Client: A glutamate sits just past the end of a valine-rich strand in my target, Lsr2 from Actinomycetes. I have a nanobody design for that site.

Target sequence: MVQRVHVVLEDDLDRSPADETVSFALDGVNYEIDLSAANAAKLRDDLANWVANGRRTGGRKSLAPASAARGGGTGRSKADLAKIRTWARDNGHPVSDRGRISASVQEAYDQANA

Starting nanobody: EVQLQASGGGLVQAGGSLRLSCAASGRTLIDYLVAWFRQAPGKEREFVTAILMNRHLSSYTDSVKGRFTISRDNAKNTVYLEMNSLKPEDTAVYYCATKRAVGLDLPVDESKYDYWGQGTQVTVSS

Predicted starting complex, target first:
């Protein structure tokens, strides 16, 4: 028997509705945080100066054969990213219409669709 | 290995409020999810709500959305269910249940849950 359910994800700082999950790292430790659109923007704005002056290095493991290109994301095709966004919206995971899909959302998609 | 104790039930008039607690012992629930199920007399047990213990991710069946709120207190190893605007159709024995979390999955199927509390009676009078 399948019940209809309503899924709620809340911002980790203020418990308002979360719109996305943001990944970041500090000193080799990876973090994910669930944030409203406003708090996600604030986090990115707070980090902008540090990111601009840092040396960008290699990413985490790729879910597909990696290229050295930095052209737009996780190494997934645009069609694959669209599938992930649709799935995330349908399953209550925070995702924007554009920009980066968080690693946690991509991992949840992969676990659910393995 | 995990023992759950549901409490906080009682008799309340329609429109009233109750807060249920589900306290766990034996293990910390940080890697678990906790769900509430309920069973009215003569009916099948049904899913009500669930929460992941390591995130602020929860789900609610449509009939309780906006009236019930699930929350957790990991320091006390306890989950709460705040029930507001109670209706006579909310009358049931409420059970908490838990299983180890797998990703962001919050199953509605009771057969997926490994550990169950005894249940606490909620009675809503007209």
């Amino acid at each position: 028997m399948v019940q209809r359910v309503h899924v709620v994800l809340e911002d980790d700082l203020d418990r308002s509705p979360a719109d996305e999950t943001v990944s970041f790292a500090l000193d080799g430790v990876n973090y994910e945080i669930d944030l409203s659109a406003a708090n996600a923007a604030k986090l990115r704005d707070d980090l902008a100066n540090w990111v601009a002056n840092g040396r960008r290095t290699g990413g985490r493991k790729s879910l597909a054969p990696a290229s050295a290109a930095r052209g737009g994301g996780t190494g997934r095709s645009k069609a694959d990213l669209a599938k992930i966004r649709t799935w995330a919206r349908d399953n209550g995971h925070p995702v924007s219409d554009r920009g980066r899909i968080s690693a946690s959302v991509q991992e949840a998609y992969d676990q659910a669709n393995a | 290995e995990v023992q759950l104790q549901a409490s906080g039930g009682g008799l309340v008039q329609a429109g009233g409020s109750l807060r249920l607690s589900c306290a766990a012992s034996g293990r910390t629930l940080i890697d678990y999810l906790v769900a509430w199920f309920r069973q009215a007399p003569g009916k099948e047990r049904e899913f009500v709500t669930a929460i992941l213990m390591n995130r602020h991710l929860s789900s609610y069946t449509d009939s309780v959305k906006g009236r019930f709120t699930i929350s957790r207190d990991n320091a006390k190893n306890t989950v709460y269910l705040e029930m507001n605007s109670l209706k006579p159709e909310d009358t049931a024995v409420y059970y908490c249940a838990t299983k180890r979390a797998v990703g962001l999955d919050l199953p509605v199927d009771e057969s997926k849950y490994d550990y169950w509390g005894q249940g606490t009676q909620v009675t809503v009078s007209s």

How do they meet?

Consultant: The structures and the effect of every edit are computed predictions, not measurements. Numbering runs sequentially along each chain, without an antibody scheme.

The binder's CDR2 and adjoining framework lie along that strand. Binder His56, Ser58, Tyr60 and Asp62 make backbone hydrogen bonds with target Glu10, Val8, His6 and Arg4, respectively. Binder Leu57, Ser59 and Phe47 cover the strand's nonpolar side chains, while binder Arg55 reaches target Thr21 and Asp34. Each variant is compared with the parent sequence, meaning the best design so far, and all edits are in the binder.

Client: What happens with His56 to Leu and Leu57 to Ile?

Consultant: The variant is expected to be a weaker binder. In the parent, His56 rests against target Glu10 and Arg15 and hydrogen-bonds to Asp12 and Arg15. Leucine has no polar side-chain atoms, and isoleucine changes the shape facing target Val7 and Leu9. Either might matter, but the variant has no reliable placement to show which.

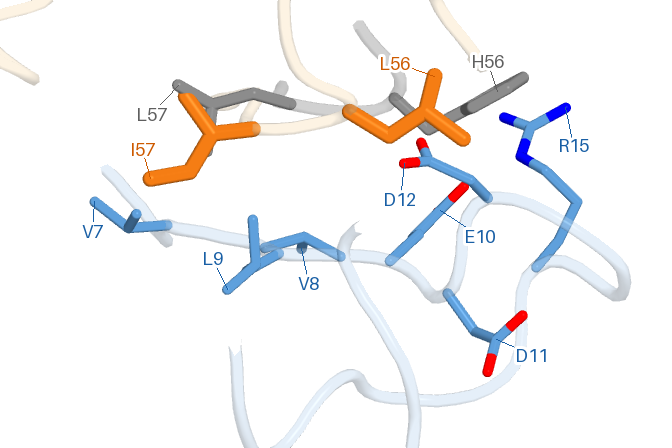
His56 to Leu and Leu57 to Ile near target Val7, Leu9, Glu10 and Arg15, with old side chains gray, new ones orange and target residues blue. These views use one predicted model apiece and draw its polar contacts as dashes; only those that persist from model to model count as bonds in the text.

Client: And Arg55 to Leu with Ser58 to Ala?

Consultant: That is a large predicted loss, with no dependable bound structure. Leucine cannot reproduce Arg55's salt bridge to target Asp34 or its hydrogen bond to Thr21. Alanine could in principle keep the backbone bond to target Val8, so I suspect the arginine edit more.

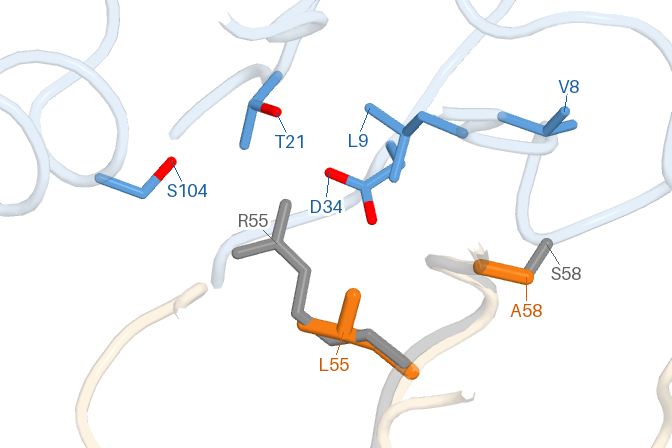
Arg55 to Leu and Ser58 to Ala, overlaid on the parent's pose, near target Val8, Thr21 and Asp34.

Client: What about Arg55 to Asn and Ser59 to Thr?

Consultant: It underperforms badly in silico, and its position is uncertain. Asparagine is polar but short and neutral, probably a poor substitute opposite target Asp34. Threonine also adds a methyl group where Ser59 meets target Val7, so the blame may be shared.

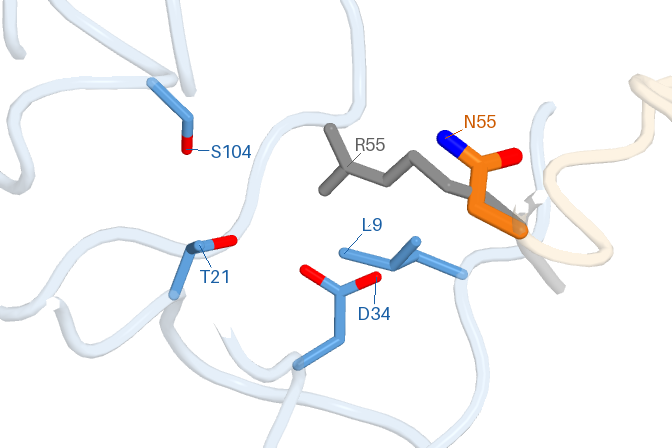
Arg55 to Asn, overlaid on the parent's pose, near target Thr21 and Asp34.

Client: How does His56 to Asp with Ser58 to Phe fare?

Consultant: It gives a predicted loss. Aspartate would put a negative charge where histidine meets target Glu10 and Asp12, which may repel it despite nearby Arg15. Phenylalanine adds bulk beside target Val8, but without a trustworthy pose its effect is unknown.

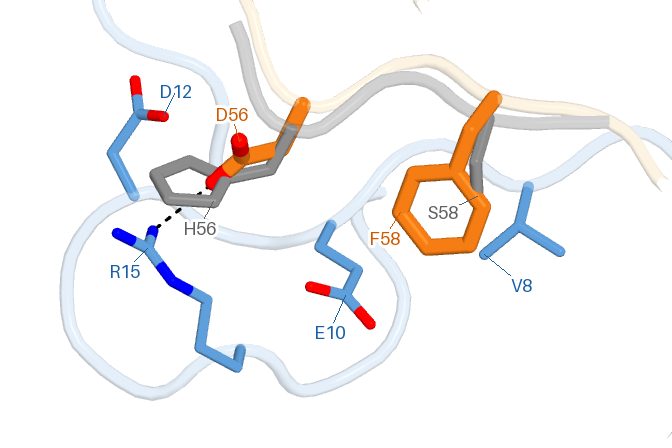
His56 to Asp and Ser58 to Phe with target Val8, Glu10, Asp12 and Arg15.

Client: Arg55 to Ser and Ser58 to Pro?

Consultant: This is expected to be a much weaker binder, and no clear arrangement emerges. Serine cannot form the salt bridge to target Asp34. Proline lacks a backbone amide hydrogen and fits strands poorly, so it could also disrupt the pairing with target Val8.

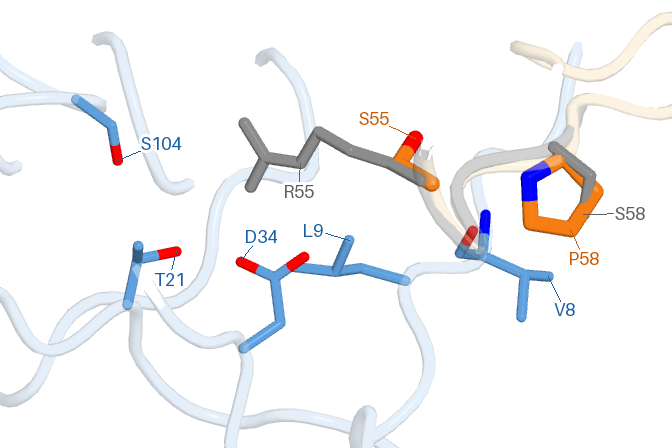
Arg55 to Ser and Ser58 to Pro, overlaid on the parent's pose, near target Val8, Thr21 and Asp34.

Client: What do Leu57 to Tyr and Ser58 to Arg do?

Consultant: They bring a predicted gain, and this variant becomes the parent sequence. Arg58 keeps the backbone bond to target Val8 and adds a salt bridge to Glu10. Tyr57 still touches target Val7 but gives up Leu9. Elsewhere, binder His56 settles against target Asp12, and binder Tyr60 leaves target Val8. The new charge pair is a plausible cause, though the edits are not separated.

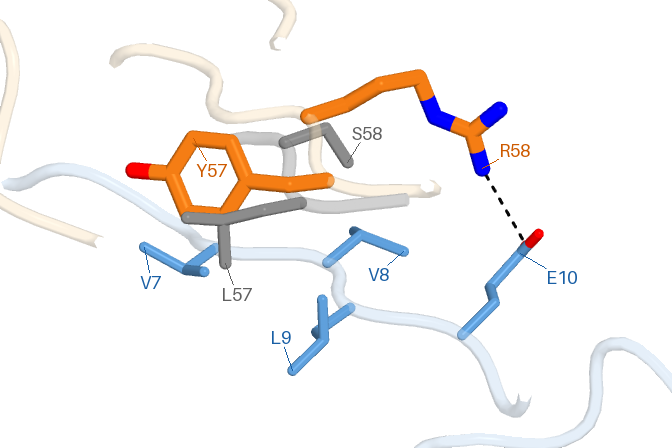
Leu57 to Tyr and Ser58 to Arg along target Val7, Val8, Leu9 and Glu10.

Client: And Arg58 to Lys with Leu106 to Ala?

Consultant: That underperforms the new parent in silico. Lys58 holds the backbone bond to target Val8 but, despite its charge, lacks the bridge to Glu10. Perhaps arginine's longer, broader tip reaches better. Binder position 106, in CDR3, has no consistent target contact either way, though an indirect effect is possible.

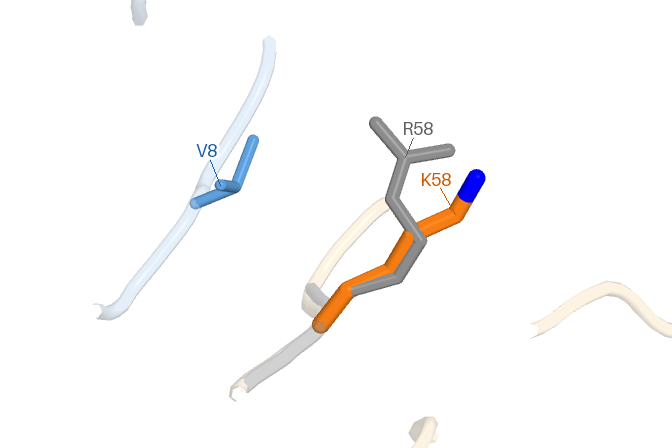
Arg58 to Lys beside target Val8, with the parent overlaid on the new pose.

Client: What about Arg55 to Tyr and Tyr57 to Lys?

Consultant: The predicted loss is large, and the binder cannot be placed with confidence. The edits remove the charge facing target Asp34 and introduce one beside nonpolar Val7. Both look like chemical mismatches.

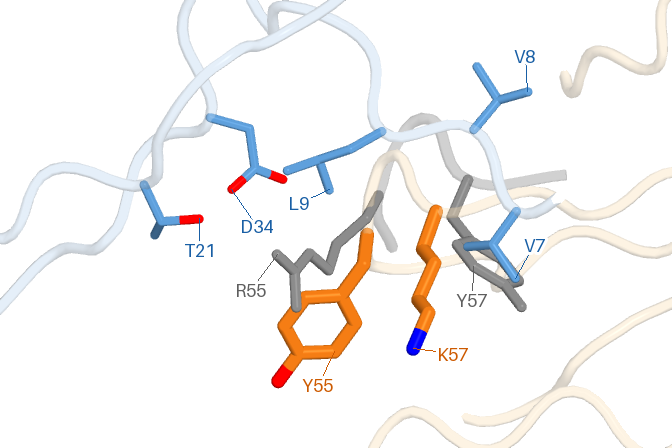
Arg55 to Tyr and Tyr57 to Lys with target Val7, Leu9, Thr21 and Asp34.

Client: Tyr57 to His with Val108 to Ile?

Consultant: It falls far below the parent in silico. Histidine is smaller and more polar than tyrosine and may cover target Val7 less well. Binder Val108 only grazes target Gln3 and Val5. With no reliable new pose, these contacts don't explain so large a drop.

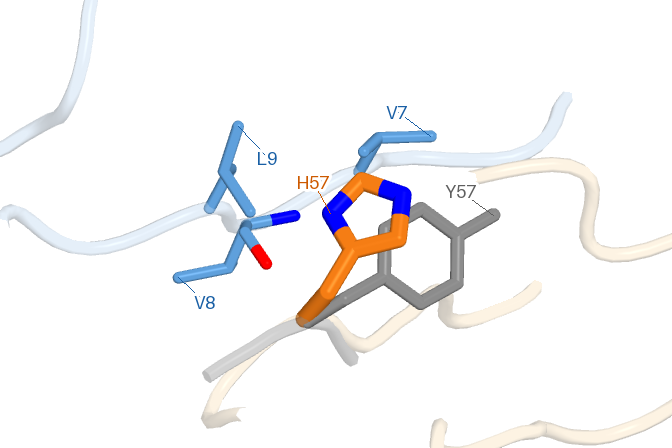
Tyr57 to His, overlaid on the parent's pose, beside target Val7, Val8 and Leu9.

Client: How about His56 to Arg and Tyr57 to Ile?

Consultant: A much weaker binder is expected, with an unresolved placement. Arginine might be repelled by target Arg15, which the parent's histidine lies against and hydrogen-bonds to. Isoleucine branches close to the backbone and may fit target Val7 poorly.

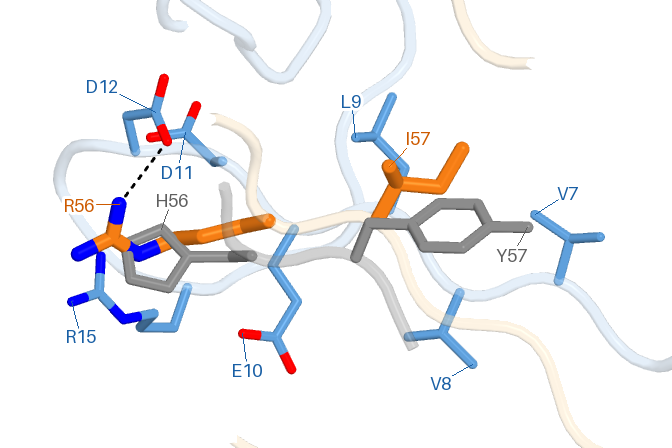
His56 to Arg and Tyr57 to Ile near target Val7, Glu10, Asp12 and Arg15.

Client: And Arg58 to Thr with Ser59 to Asp?

Consultant: That produces a large predicted loss. Threonine cannot make the salt bridge to target Glu10, and aspartate would press a charge against Val7, where shedding water is costly. This is inference from the parent, since the variant's pose is uncertain.

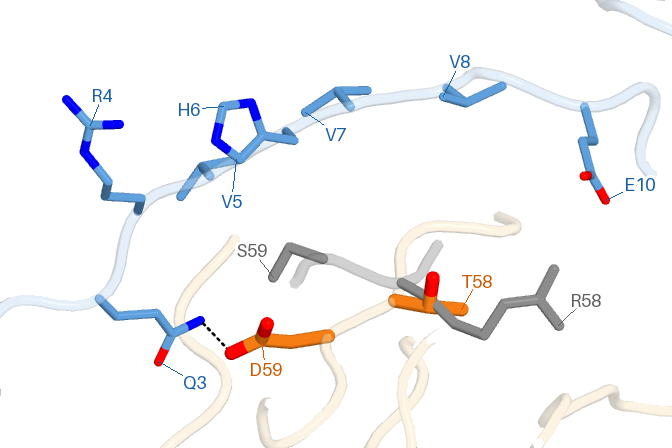
Arg58 to Thr and Ser59 to Asp with target Val5, Val7, Val8 and Glu10.

Client: What comes of Tyr57 to Trp and Ser59 to Gly?

Consultant: Predicted binding is about level, so the parent stays. Trp57 covers target Leu9 as well as Val7, while Gly59 only brushes the strand where serine rested on Val7. Binder Pro107 gains contact with target Val5, but binder Arg55 loses its bond to target Thr21, and binder Asp62 loses its backbone bond and packing with target Arg4. These changes may cancel.

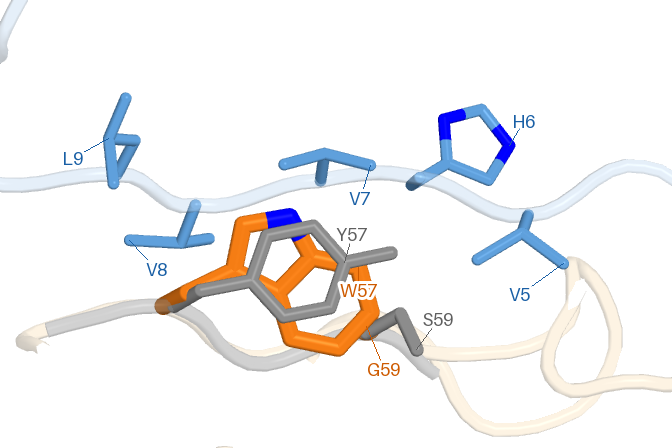
Tyr57 to Trp and Ser59 to Gly along target Val5 through Leu9.

Client: Arg55 to Gln and Ser59 to Asp?

Consultant: The pair underperforms heavily in silico and yields no convincing complex. Glutamine can hydrogen-bond but offers target Asp34 no positive charge, and aspartate again faces the greasy target Val7. Either could be responsible.

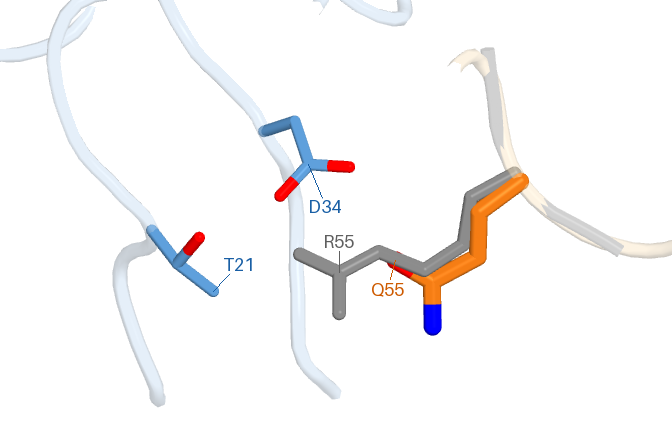
Arg55 to Gln, overlaid on the parent's pose, near target Thr21 and Asp34.

Client: What about Arg58 to Asn with Ser59 to Arg?

Consultant: It is expected to bind far more weakly, and its pose is unreliable. Asparagine gives up the charge pair with target Glu10. Neighbouring side chains on a strand point opposite ways, so moving arginine along by one probably crowds target Val7 instead of restoring that pair.

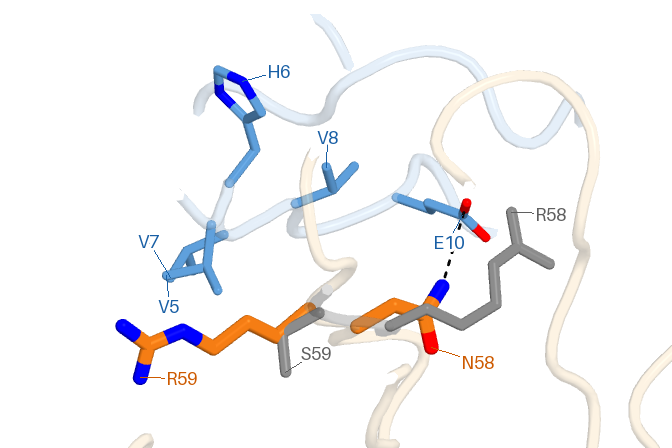
Arg58 to Asn and Ser59 to Arg near target Val7, Val8 and Glu10.

Client: And Tyr57 to Leu with Arg58 to Tyr?

Consultant: This variant outperforms the parent in silico and replaces it. Tyr58 keeps the backbone bond to target Val8, lies against Val8 and Glu10, and hydrogen-bonds to Glu10 in place of the salt bridge. Leu57 touches target Leu9 rather than Val7. Binder Tyr60 gains packing against target His6 as binder Lys65 loses it, and binder Phe47 loses a backbone hydrogen bond to target Gln3.

Because position 57 is back to leucine, only Ser58 to Tyr separates this design from the start. That isolates tyrosine's predicted benefit over serine, probably from combining nonpolar cover with a polar tip.

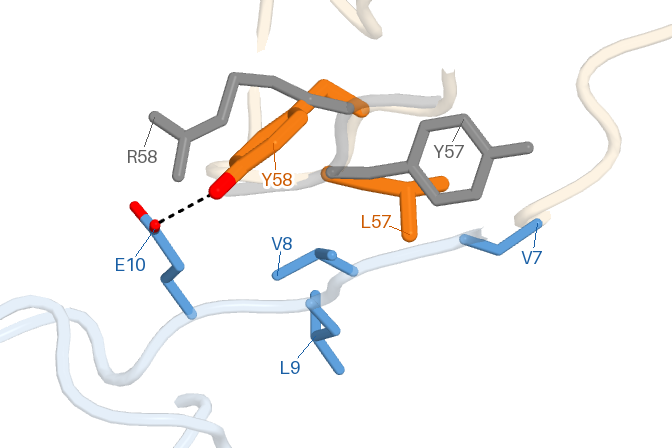
Tyr57 to Leu and Arg58 to Tyr along target Val7 through Glu10, with the parent overlaid on the new pose.

Client: How does Arg55 to Leu with Ser59 to Asp fare?

Consultant: It shows a large predicted loss, without a settled pose. Tyr58 apparently cannot compensate for removing the partner of target Asp34 while putting a charge beside target Val7.

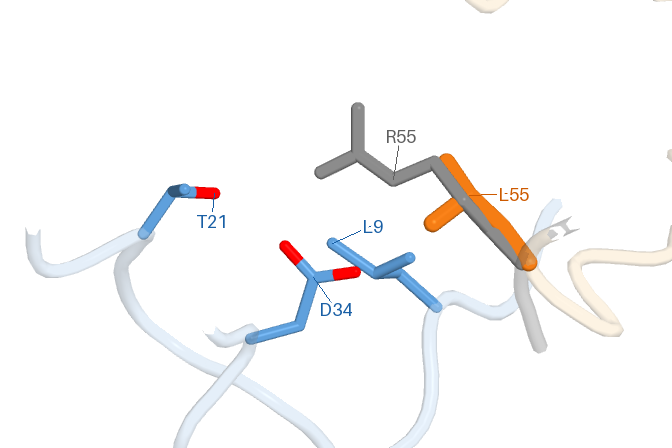
Arg55 to Leu, overlaid on the parent's pose, near target Leu9, Thr21 and Asp34.

Client: Arg55 to Tyr and Arg100 to Ser?

Consultant: That is expected to be a much weaker binder, with no credible placement. Binder Arg100 has no persistent target contact in the parent, so suspicion falls on losing Arg55's links to target Asp34 and Thr21. An effect on CDR3's shape remains possible.

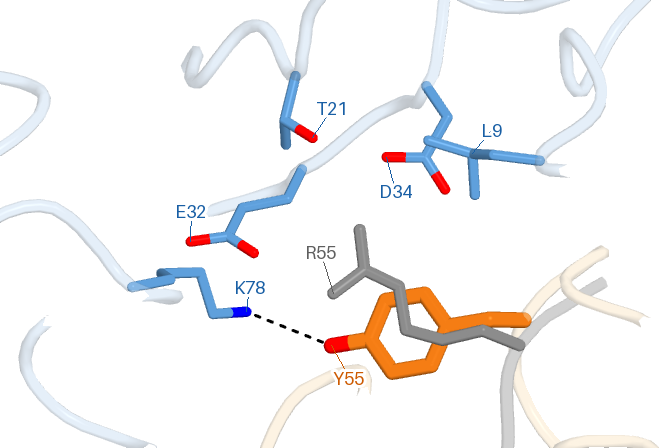
Arg55 to Tyr with target Leu9, Thr21, Glu32 and Asp34.

Client: What about His56 to Trp and Val102 to Arg?

Consultant: It is a predicted gain, and both edits carry forward. Trp56 keeps the backbone bond to target Glu10 and the packing against Glu10 and Arg15, but drops histidine's Asp12 contact and Arg15 hydrogen bond. Binder position 102 has no stable target contact before or after. The pose shifts: binder Tyr60 regains target Val8, while binder Arg55 loses its bond to target Thr21 and binder Val108 leaves target Val5. A broad indole may suit the flat end of Arg15, but the contacts don't clearly explain the gain, and neither edit can take sole credit.

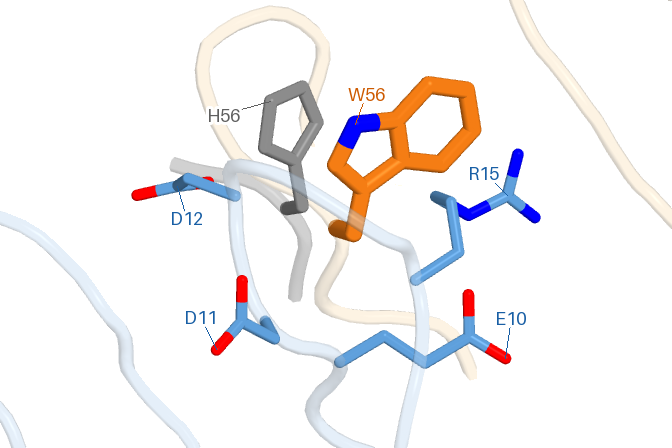
His56 to Trp with target Glu10, Asp11, Asp12 and Arg15.

Client: Which design is best overall?

Consultant: That one, which differs from the start by His56 to Trp, Ser58 to Tyr and Val102 to Arg. It is expected to be a far stronger binder than the starting design, although its predicted interface is only moderately confident.

Final sequence: EVQLQASGGGLVQAGGSLRLSCAASGRTLIDYLVAWFRQAPGKEREFVTAILMNRWLYSYTDSVKGRFTISRDNAKNTVYLEMNSLKPEDTAVYYCATKRARGLDLPVDESKYDYWGQGTQVTVSS

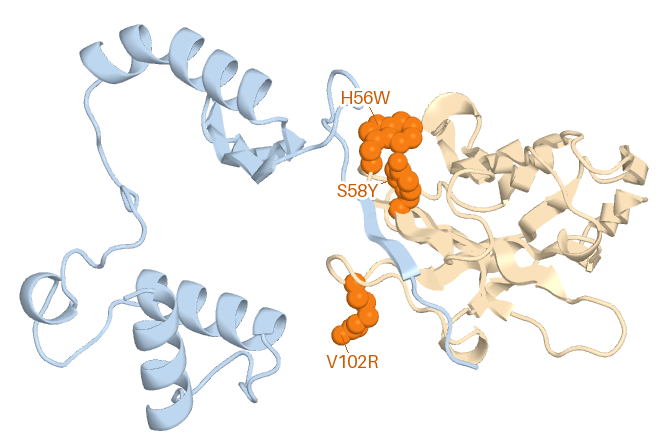
The whole final complex, with the target pale blue, the binder pale orange and side chains that differ from the start as orange spheres.

Client: So what does this target want from a binder?

Consultant: The predictions favor a strand that pairs with its own, through the backbones of binder positions 56, 58, 60 and 62. Framework side chains support it, with Phe47 on target Val5 and Tyr60 on target His6 and Val8.

In the binder's CDR2, they favor arginine at 55 for target Asp34, and a ring at 56, tryptophan in the best design, against target Glu10 and Arg15. Position 57 accepts leucine or a large aromatic over target Val7 or Leu9. Position 58 does best when its side chain engages target Glu10, as tyrosine and arginine do, and 59 is best kept small and neutral beside target Val7.

They disfavor replacing Arg55, since every such variant is a large predicted loss, and they argue against charges at 56, 57 or 59, isoleucine or histidine at 57, and proline at 58. The edits all come in pairs, so most of these single-position preferences remain inferences.